The binder covered a largely hydrophobic patch of β-strands and their flanking loops on the ChsH2 C-terminal OB-fold domain-containing protein of Steroidobacter denitrificans.

Target sequence: MKRRHIAPDLFEETSAGPRLVGGRNKTDGRVVFPLPGGSERELYERMLLGSKGTLWGWTVQRFRPGSPPYAGAGKDDFRPFVVGFLSIPDEVIVEGYIEAEPDTLRVGQPMELTTRVFSTNADGTEVTIYAFRPTI

Starting binder sequence: GGSITIKIYDPERGNYYEFHFSKEPNPRTNDPVAFILEVLEEAEGKDIDELKKVLVEKFSKLMGRKLSEKEVKERLERNPNYLLLYFIIN

The two are predicted to dock like this:
């Protein structure tokens, strides 16, 4: 089974699991995600972000969104999903999918980075994206 | 710590989107989160149509020119930091 990431250089696999790819501003030390491209790229040093943090905020998408960014289950199988913010200590707040039942979530909940299949191409290649889940 | 909830009405569906955030001050270390909060706080208690207007106004100010709603949607779609906003207005 082949796998590729939804976009290049958003996250990379390491021996200890996936890590998000961010940047540290060379001038003021601020951490950002994703690592900027183009002319801004040179302002940042590439860095791997911490893989654990706390839930800072979240919302439930209860209605099927427009097709382009949504690649979930088929048209008749929509299931509500969670989008939220992981606060990585001393680094940055990152937005992403939350893999948890909405009713179990609370602000400040410990969370960790994971990956999930976002879509499957016609040739069977699975496209992966980063997500967050409760550490417990 | 505690939390706050921001509600934005969806007249098409007759229901609310609810956004839950920490009450505790957090040093905002990235501009996308600060921007998202400004948009949601300004649109609090209003509807999706008003949120779209707030987005167009704020992005137009950032770009120094008047943007269309389509241009705003395209910018949200291409930026992983705006997933939440893209889904709610799309």
């Amino acid at each position: 089974m082949k796998r590729r990431h939804i976009a290049p250089d958003l996250f990379e696999e390491t021996s200890a699991g996936p890590r998000l790819v961010g940047g540290r501003n060379k001038t003021d030390g601020r951490v950002v995600f994703p690592l900027p491209g183009g002319s801004e790229r040179e302002l940042y040093e590439r860095m791997l972000l911490g893989s654990k943090g706390t839930l800072w905020g979240w919302t439930v998408q209860r209605f099927r969104p427009g097709s382009p960014p949504y690649a979930g289950a088929g048209k008749d199988d929509f299931r509500p999903f969670v989008v939220g913010f992981l606060s990585i200590p001393d680094e940055v707040i990152v937005e992403g999918y939350i893999e948890a039942e909405p009713d179990t979530l609370r602000v400040g909940q410990p969370m960790e980075l994971t990956t999930r299949v976002f879509s499957t191409n016609a040739d069977g290649t699975e496209v992966t994206i980063y997500a967050f889940r409760p550490t417990i | 710590g505690g939390s706050i909830t921001i509600k934005i009405y969806d007249p098409e569906r007759g229901n609310y989107y609810e956004f839950h955030f920490s009450k505790e001050p957090n040093p905002r270390t990235n501009d996308p989160v600060a921007f998202i909060l400004e948009v949601l706080e300004e649109a609090e208690g209003k509807d999706i149509d008003e949120l779209k207007k707030v987005l167009v106004e704020k992005f137009s100010k950032l770009m120094g020119r008047k943007l269309s709603e389509k241009e705003v949607k395209e910018r949200l779609e291409r930026n992983p930091n705006y997933l939440l906003l893209y889904f709610i207005i799309n």

In this 90-residue minibinder, strand 2 paired with the target's backbone at Trp56 and Trp58, while helices 1 and 4 rested on the adjoining surface. All structures and binding outcomes were computational predictions, and none was measured. Each mutant was built from and compared with the best design so far, called the parent.

## Mutant 1: R13P/F19Y

The binder's loop residue Arg13 lay against target Phe63, and Phe19, in strand 2, against target Thr59. The replacements were predicted to be harmless, but were not retained. Tyr19 still met Thr59, while Pro13 had no steady contact, suggesting that the Phe63 contact was dispensable.

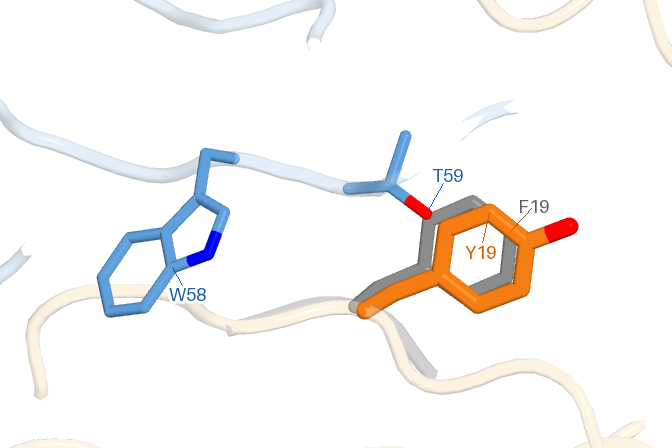
F19Y beside target Trp58 and Thr59, with the old side chain gray, the new one orange and target residues blue. Only one of the repeated predictions is pictured each time, with dashes for its possible hydrogen bonds; the discussion ignores those that don't recur across predictions.

## Mutant 2: R13D/Y17E

Binder Arg13 and the strand 2 residue Tyr17 both touched target Phe63, and Tyr17 also hydrogen-bonded to target Gln61. This mutant was expected to be a weaker binder and was dropped. Asp13 made no lasting contact, Glu17 only grazed the target, and binder Phe87 lost target Pro65 and Tyr70. Carboxylates probably suited this aromatic corner poorly.

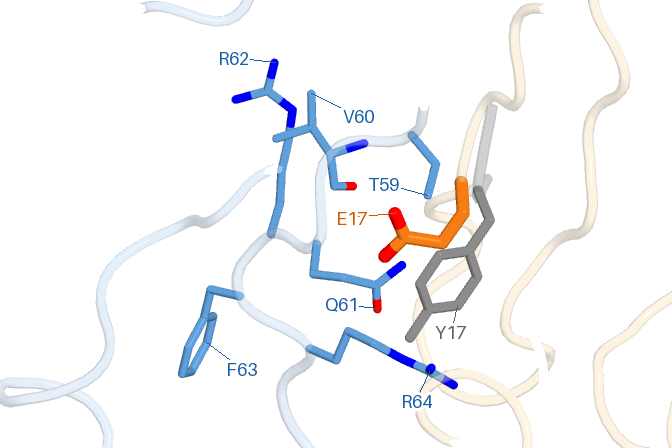
Y17E with target Thr59 through Arg64.

## Mutant 3: N81Q/L84M

Binder Asn81, in the loop before helix 4, hydrogen-bonded to the backbone of target Phe33. Leu84, within that helix, touched target Thr59 and Phe85 and made a backbone hydrogen bond to Glu95. The pair was predicted to strengthen binding, and the mutant became the parent. Gln81 reached the backbone of target Ile93 and Glu95 and rested on Phe33 and Val94. Met84 kept leucine's contacts and added packing against target Val83 and Glu95. Greater reach may have helped at either position.

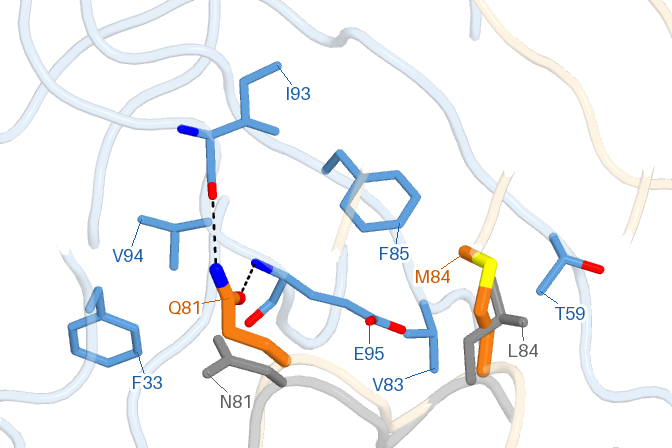
N81Q/L84M with target Phe33, Thr59, Val83, Phe85 and Ile93 through Glu95.

## Mutant 4: E18I/F21E

In binder strand 2, Glu18 made a backbone hydrogen bond to target Thr59, and Phe21 nestled against target Trp56 and Phe85. The replacements were expected to reduce affinity sharply, so the parent stayed. Ile18 preserved the hydrogen bond, but Glu21 lost Phe85. Exchanging a ring for a charge in this aromatic cluster was the likelier cause.

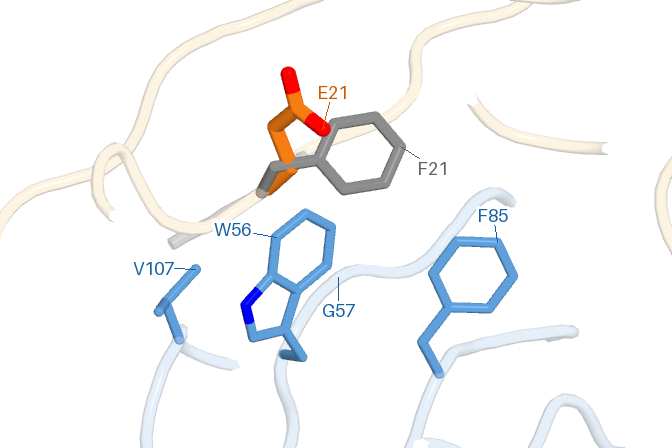
F21E with target Trp56, Gly57, Phe85 and Val107.

## Mutant 5: N15E/Y17F

Binder Asn15, in strand 2, touched target Phe63, while Tyr17 hydrogen-bonded to target Gln61. Predicted binding was essentially unchanged, and the parent was kept. Glu15 still met Phe63, whereas Phe17 merely brushed the surface, so the tyrosine's hydrogen bond apparently mattered little.

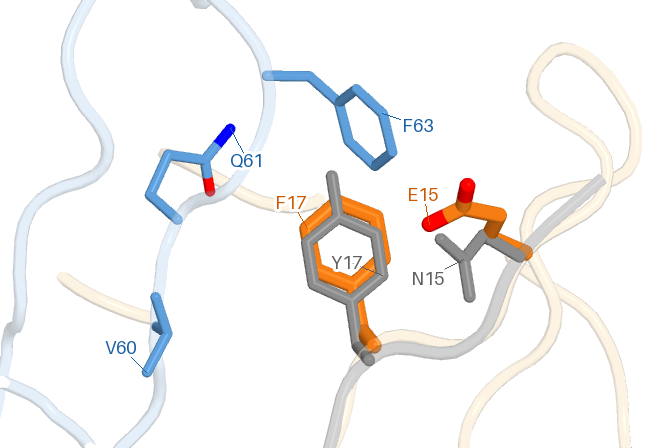
N15E/Y17F with target Val60, Gln61 and Phe63.

## Mutant 6: I36K/Q81K

Binder Ile36, in helix 1, sat on target Phe85, and Gln81 bonded to the backbone of target Ile93 and Glu95. The pair was predicted to destabilize the complex severely and was discarded. Lys36 gained a salt bridge to Glu95, but Lys81 lost both hydrogen bonds and touched only target Pro34. The ion pair probably could not offset that loss and the cost of a charge against Phe85.

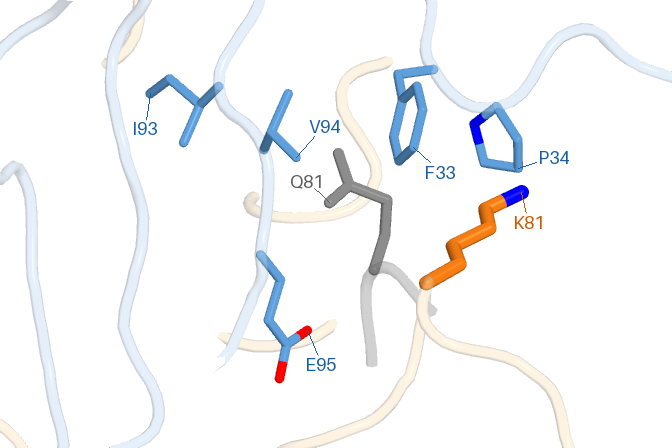
Q81K with target Phe33, Pro34 and Ile93 through Glu95.

## Mutant 7: V33W/Q81H

Binder Val33, in helix 1, fitted against target Trp56, Phe85 and Ile93, while Gln81 held the target backbone at Ile93 and Glu95. A much weaker binder was expected, and the parent remained. Trp33 found no new partners, and His81 traded glutamine's hydrogen bonds for one to the backbone of target Phe33. Crowding by tryptophan, the lost bonds, or both could have been responsible.

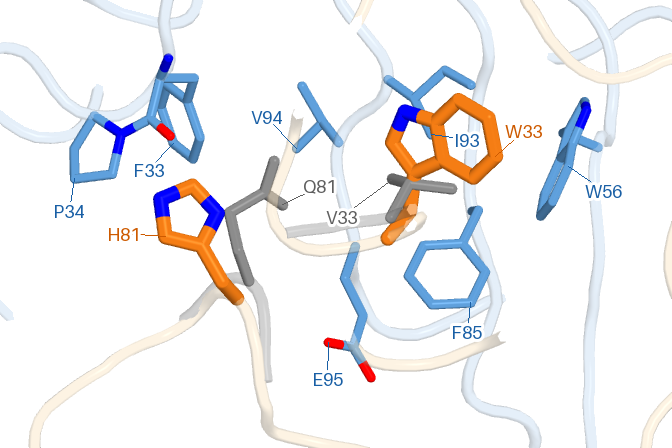
V33W/Q81H with target Phe33, Pro34, Trp56, Phe85, Ile93 and Glu95.

## Mutant 8: Q81E/Y86H

Binder Gln81 bonded to target Ile93 and Glu95, while Tyr86, in helix 4, lay on target Pro68 and Pro69 and hydrogen-bonded to the Pro68 backbone. These replacements were predicted to be very harmful and were rejected. The mutant could not be placed reliably, leaving its contacts unknown. Glutamate lacks glutamine's side-chain hydrogen-bond donor and might have been repelled by Glu95, though His86 could also have contributed.

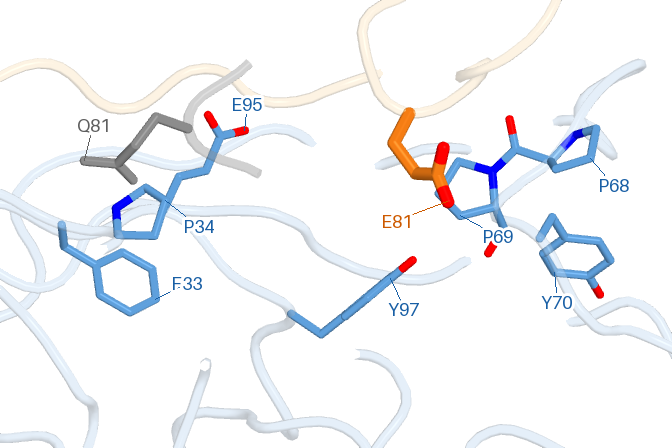
Q81E, overlaid on the parent's pose, with target Phe33, Pro34, Pro68 through Tyr70, Glu95 and Tyr97.

## Mutant 9: R13H/P25E

Binder Arg13 touched target Phe63, whereas Pro25, in the loop after strand 2, had no consistent partner. The pair was expected to enhance affinity and was carried forward. His13 kept the Phe63 contact. Glu25 rested on target Trp56, made a backbone hydrogen bond to it and also bonded to target Ser87. Nearby, binder Pro27 reached Trp56 and Asp31 formed a salt bridge with target Arg30. Removing proline, which lacks a backbone NH, plausibly let this loop engage.

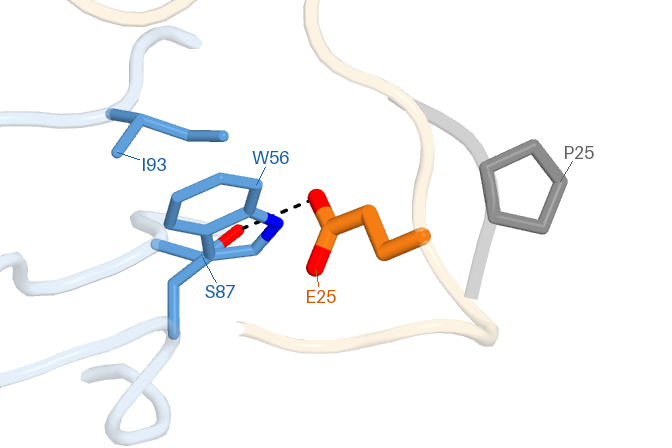
P25E with target Trp56, Ser87 and Ile93.

## Mutant 10: H13P/Y17F

Binder His13 and Tyr17 both contacted target Phe63, with Tyr17 also bonded to target Gln61. The replacements were predicted to be neutral and were not adopted. Pro13 lost its contact and Phe17 only skimmed the target, while binder Asn15 met Phe63, again suggesting a tolerant edge.

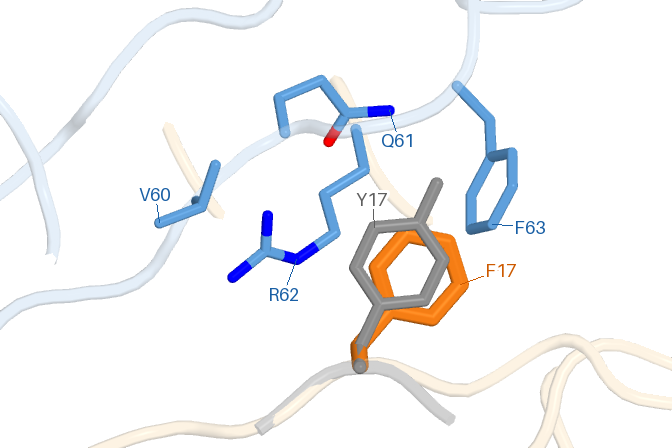
Y17F with target Val60 through Phe63.

## Mutant 11: Q81N/M84Q

Binder Gln81 bonded to target Ile93 and Glu95, and Met84 lay among target Thr59, Val83, Phe85 and Glu95. This combination was predicted to weaken binding greatly and was abandoned. No dependable binding geometry emerged. Since the starting design had accommodated Asn81, a polar amide at the mostly hydrophobic site of residue 84 was the stronger suspect.

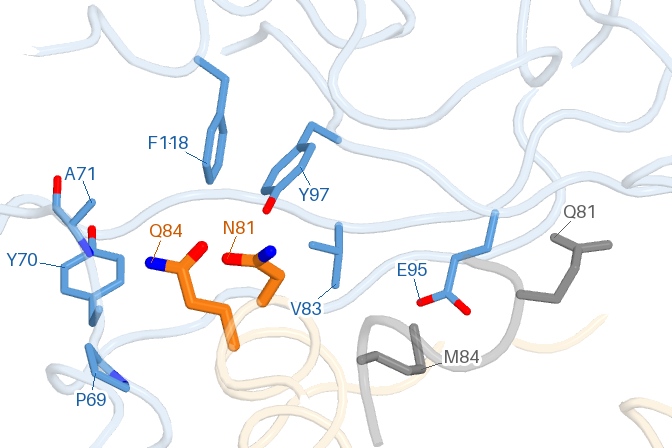
Q81N/M84Q, overlaid on the parent's pose, with target Pro69, Tyr70, Val83, Glu95 and Tyr97.

## Mutant 12: V33A/I36V

In binder helix 1, Val33 touched target Trp56, Phe85 and Ile93, and Ile36 touched Phe85. The replacements were predicted to stabilize the complex, making this the new parent. Both smaller residues kept their partners, while binder Phe21, Pro80 and Met84 gained target Gly57, Phe33 and Trp58, respectively. Less bulk may have let the binder settle closer.

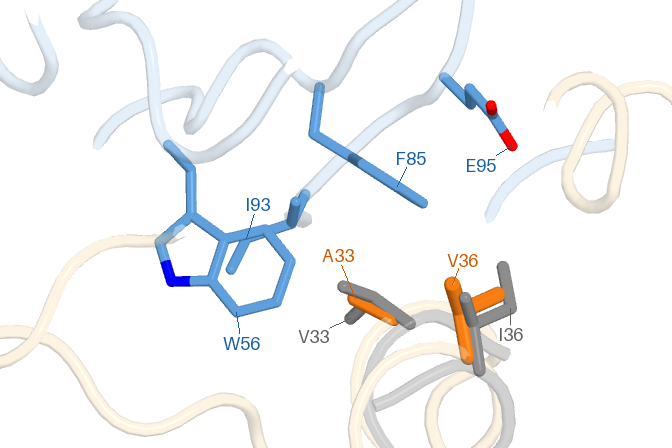
V33A/I36V with target Trp56, Phe85, Ile93 and Glu95.

## Mutant 13: Y17W/S22N

Binder Tyr17 contacted target Gln61 and Phe63, and Ser22, in strand 2, paired with the backbone of target Trp56. The mutant was expected to bind about as well as the parent, which was retained. Trp17 touched only Gln61. Asn22 added target Val107 and kept the pairing, which presumably depended little on the side chain.

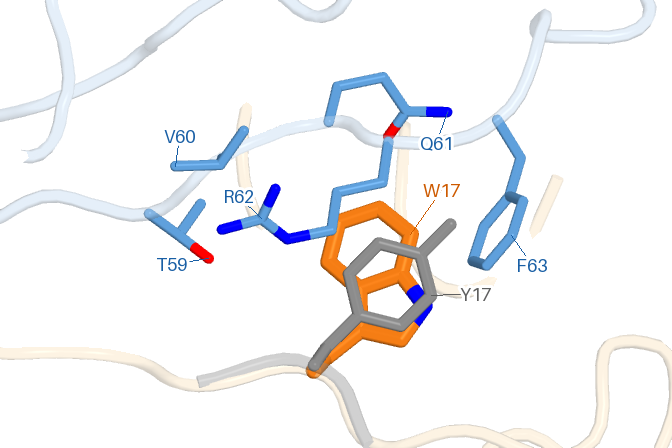
Y17W with target Thr59 through Phe63.

## Mutant 14: F19M/F87T

Binder Phe19 touched target Thr59, while Phe87, in helix 4, lay among target Gln61, Pro65, Tyr70, Phe81 and Tyr97. The pair was predicted to be harmless, and the parent stayed. Met19 still touched Thr59, and Thr87 exchanged the ring's packing for hydrogen bonds to Gln61. The contacts did not readily explain why losing so much packing cost so little.

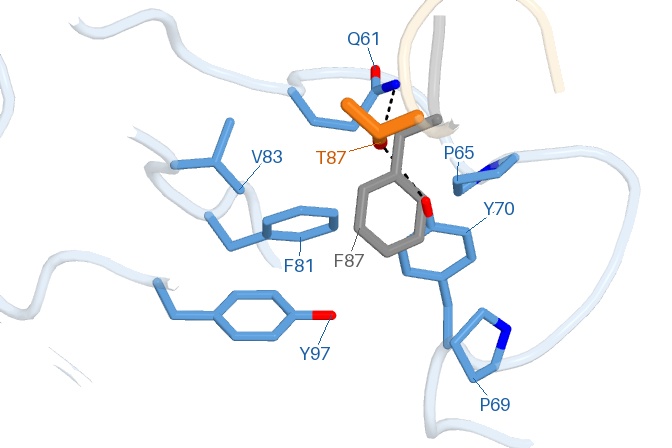
F87T with target Gln61, Pro65, Tyr70, Phe81 and Tyr97.

## Mutant 15: L83E/N90Q

Binder Leu83, in helix 4, covered target Val83 and Glu95 through Tyr97, and the terminal Asn90 hydrogen-bonded to target Ser67. Little change in affinity was expected, and neither replacement was kept. Glu83 retained most of the packing, formed a salt bridge with target Arg4 and bonded to target His5 and Tyr97, while Gln90 lost Ser67. These polar partners probably made the charge acceptable.

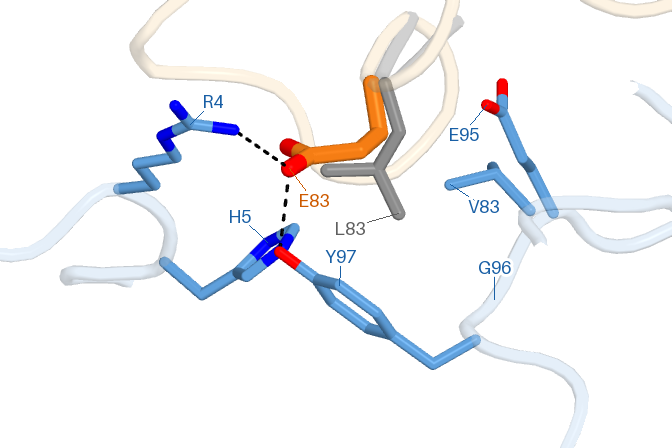
L83E with target Arg4, His5, Val83 and Glu95 through Tyr97.

## Mutant 16: A33K/I88Y

Binder Ala33 sat against target Trp56, Phe85 and Ile93, while Ile88, near the C-terminus, scarcely reached target Gln61. The mutant was expected to be a far weaker binder and was set aside. Lys33 bonded to the Ile93 backbone and Tyr88 to target Thr59 and Val60, but binder Arg28 and Thr29 lost hydrogen bonds to target Glu91 and Arg30, respectively. A long, charged residue in the hydrophobic pocket may have displaced their loop, although Tyr88 could have shared responsibility.

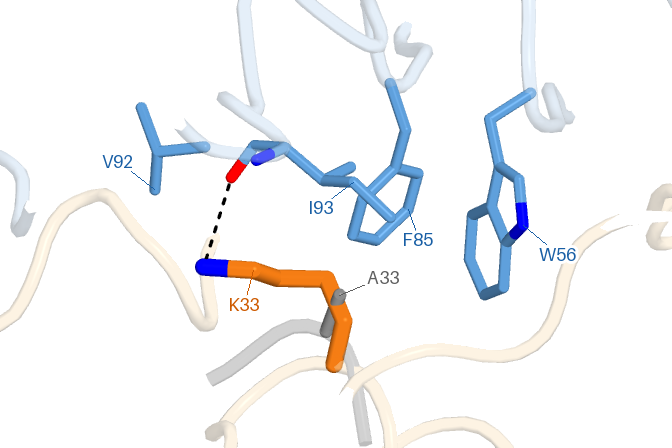
A33K with target Trp56, Phe85, Val92 and Ile93.

## Final design

The best design was mutant 12, which carried R13H/P25E/V33A/I36V/N81Q/L84M. It was predicted to bind far more strongly than the starting design, through a confidently modelled interface.

Final binder sequence: GGSITIKIYDPEHGNYYEFHFSKEENPRTNDPAAFVLEVLEEAEGKDIDELKKVLVEKFSKLMGRKLSEKEVKERLERNPQYLMLYFIIN

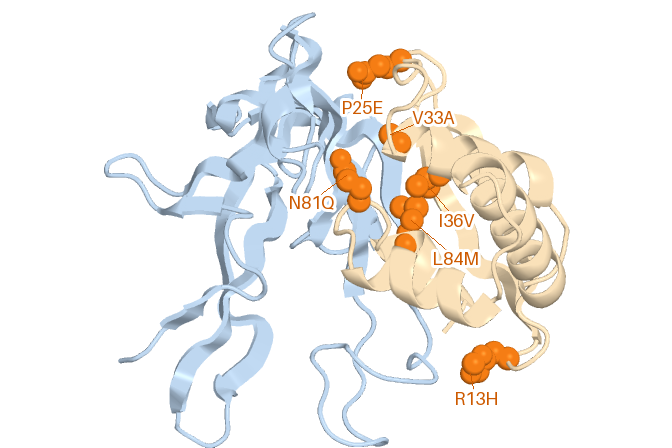
The final complex, with the target pale blue, the binder pale orange and side chains that differ from the start as orange spheres.

Because replacements came in pairs, preferences at single positions were inferences. The predictions favored strand pairing with target Trp56 and Trp58, extended by binder Glu25 toward target Ser87. Against the target's Trp56, Phe85 and Ile93 patch, they favored an aromatic ring at binder position 21 and small hydrophobic residues at 33 and 36. They also favored Gln81, whose neutral amide reached the target backbone at Ile93 and Glu95, together with nonpolar Met84 over target Val83 and Phe85.

Binder positions 13, 17, 19, 83 and 87 were more tolerant, although paired acids at 13 and 17 were disfavored. The predictions argued mainly against charges at 21, 33 or 36, bulk at 33, a polar side chain at 84 and any replacement of Gln81, even when the mutant gained a hydrogen bond or salt bridge elsewhere.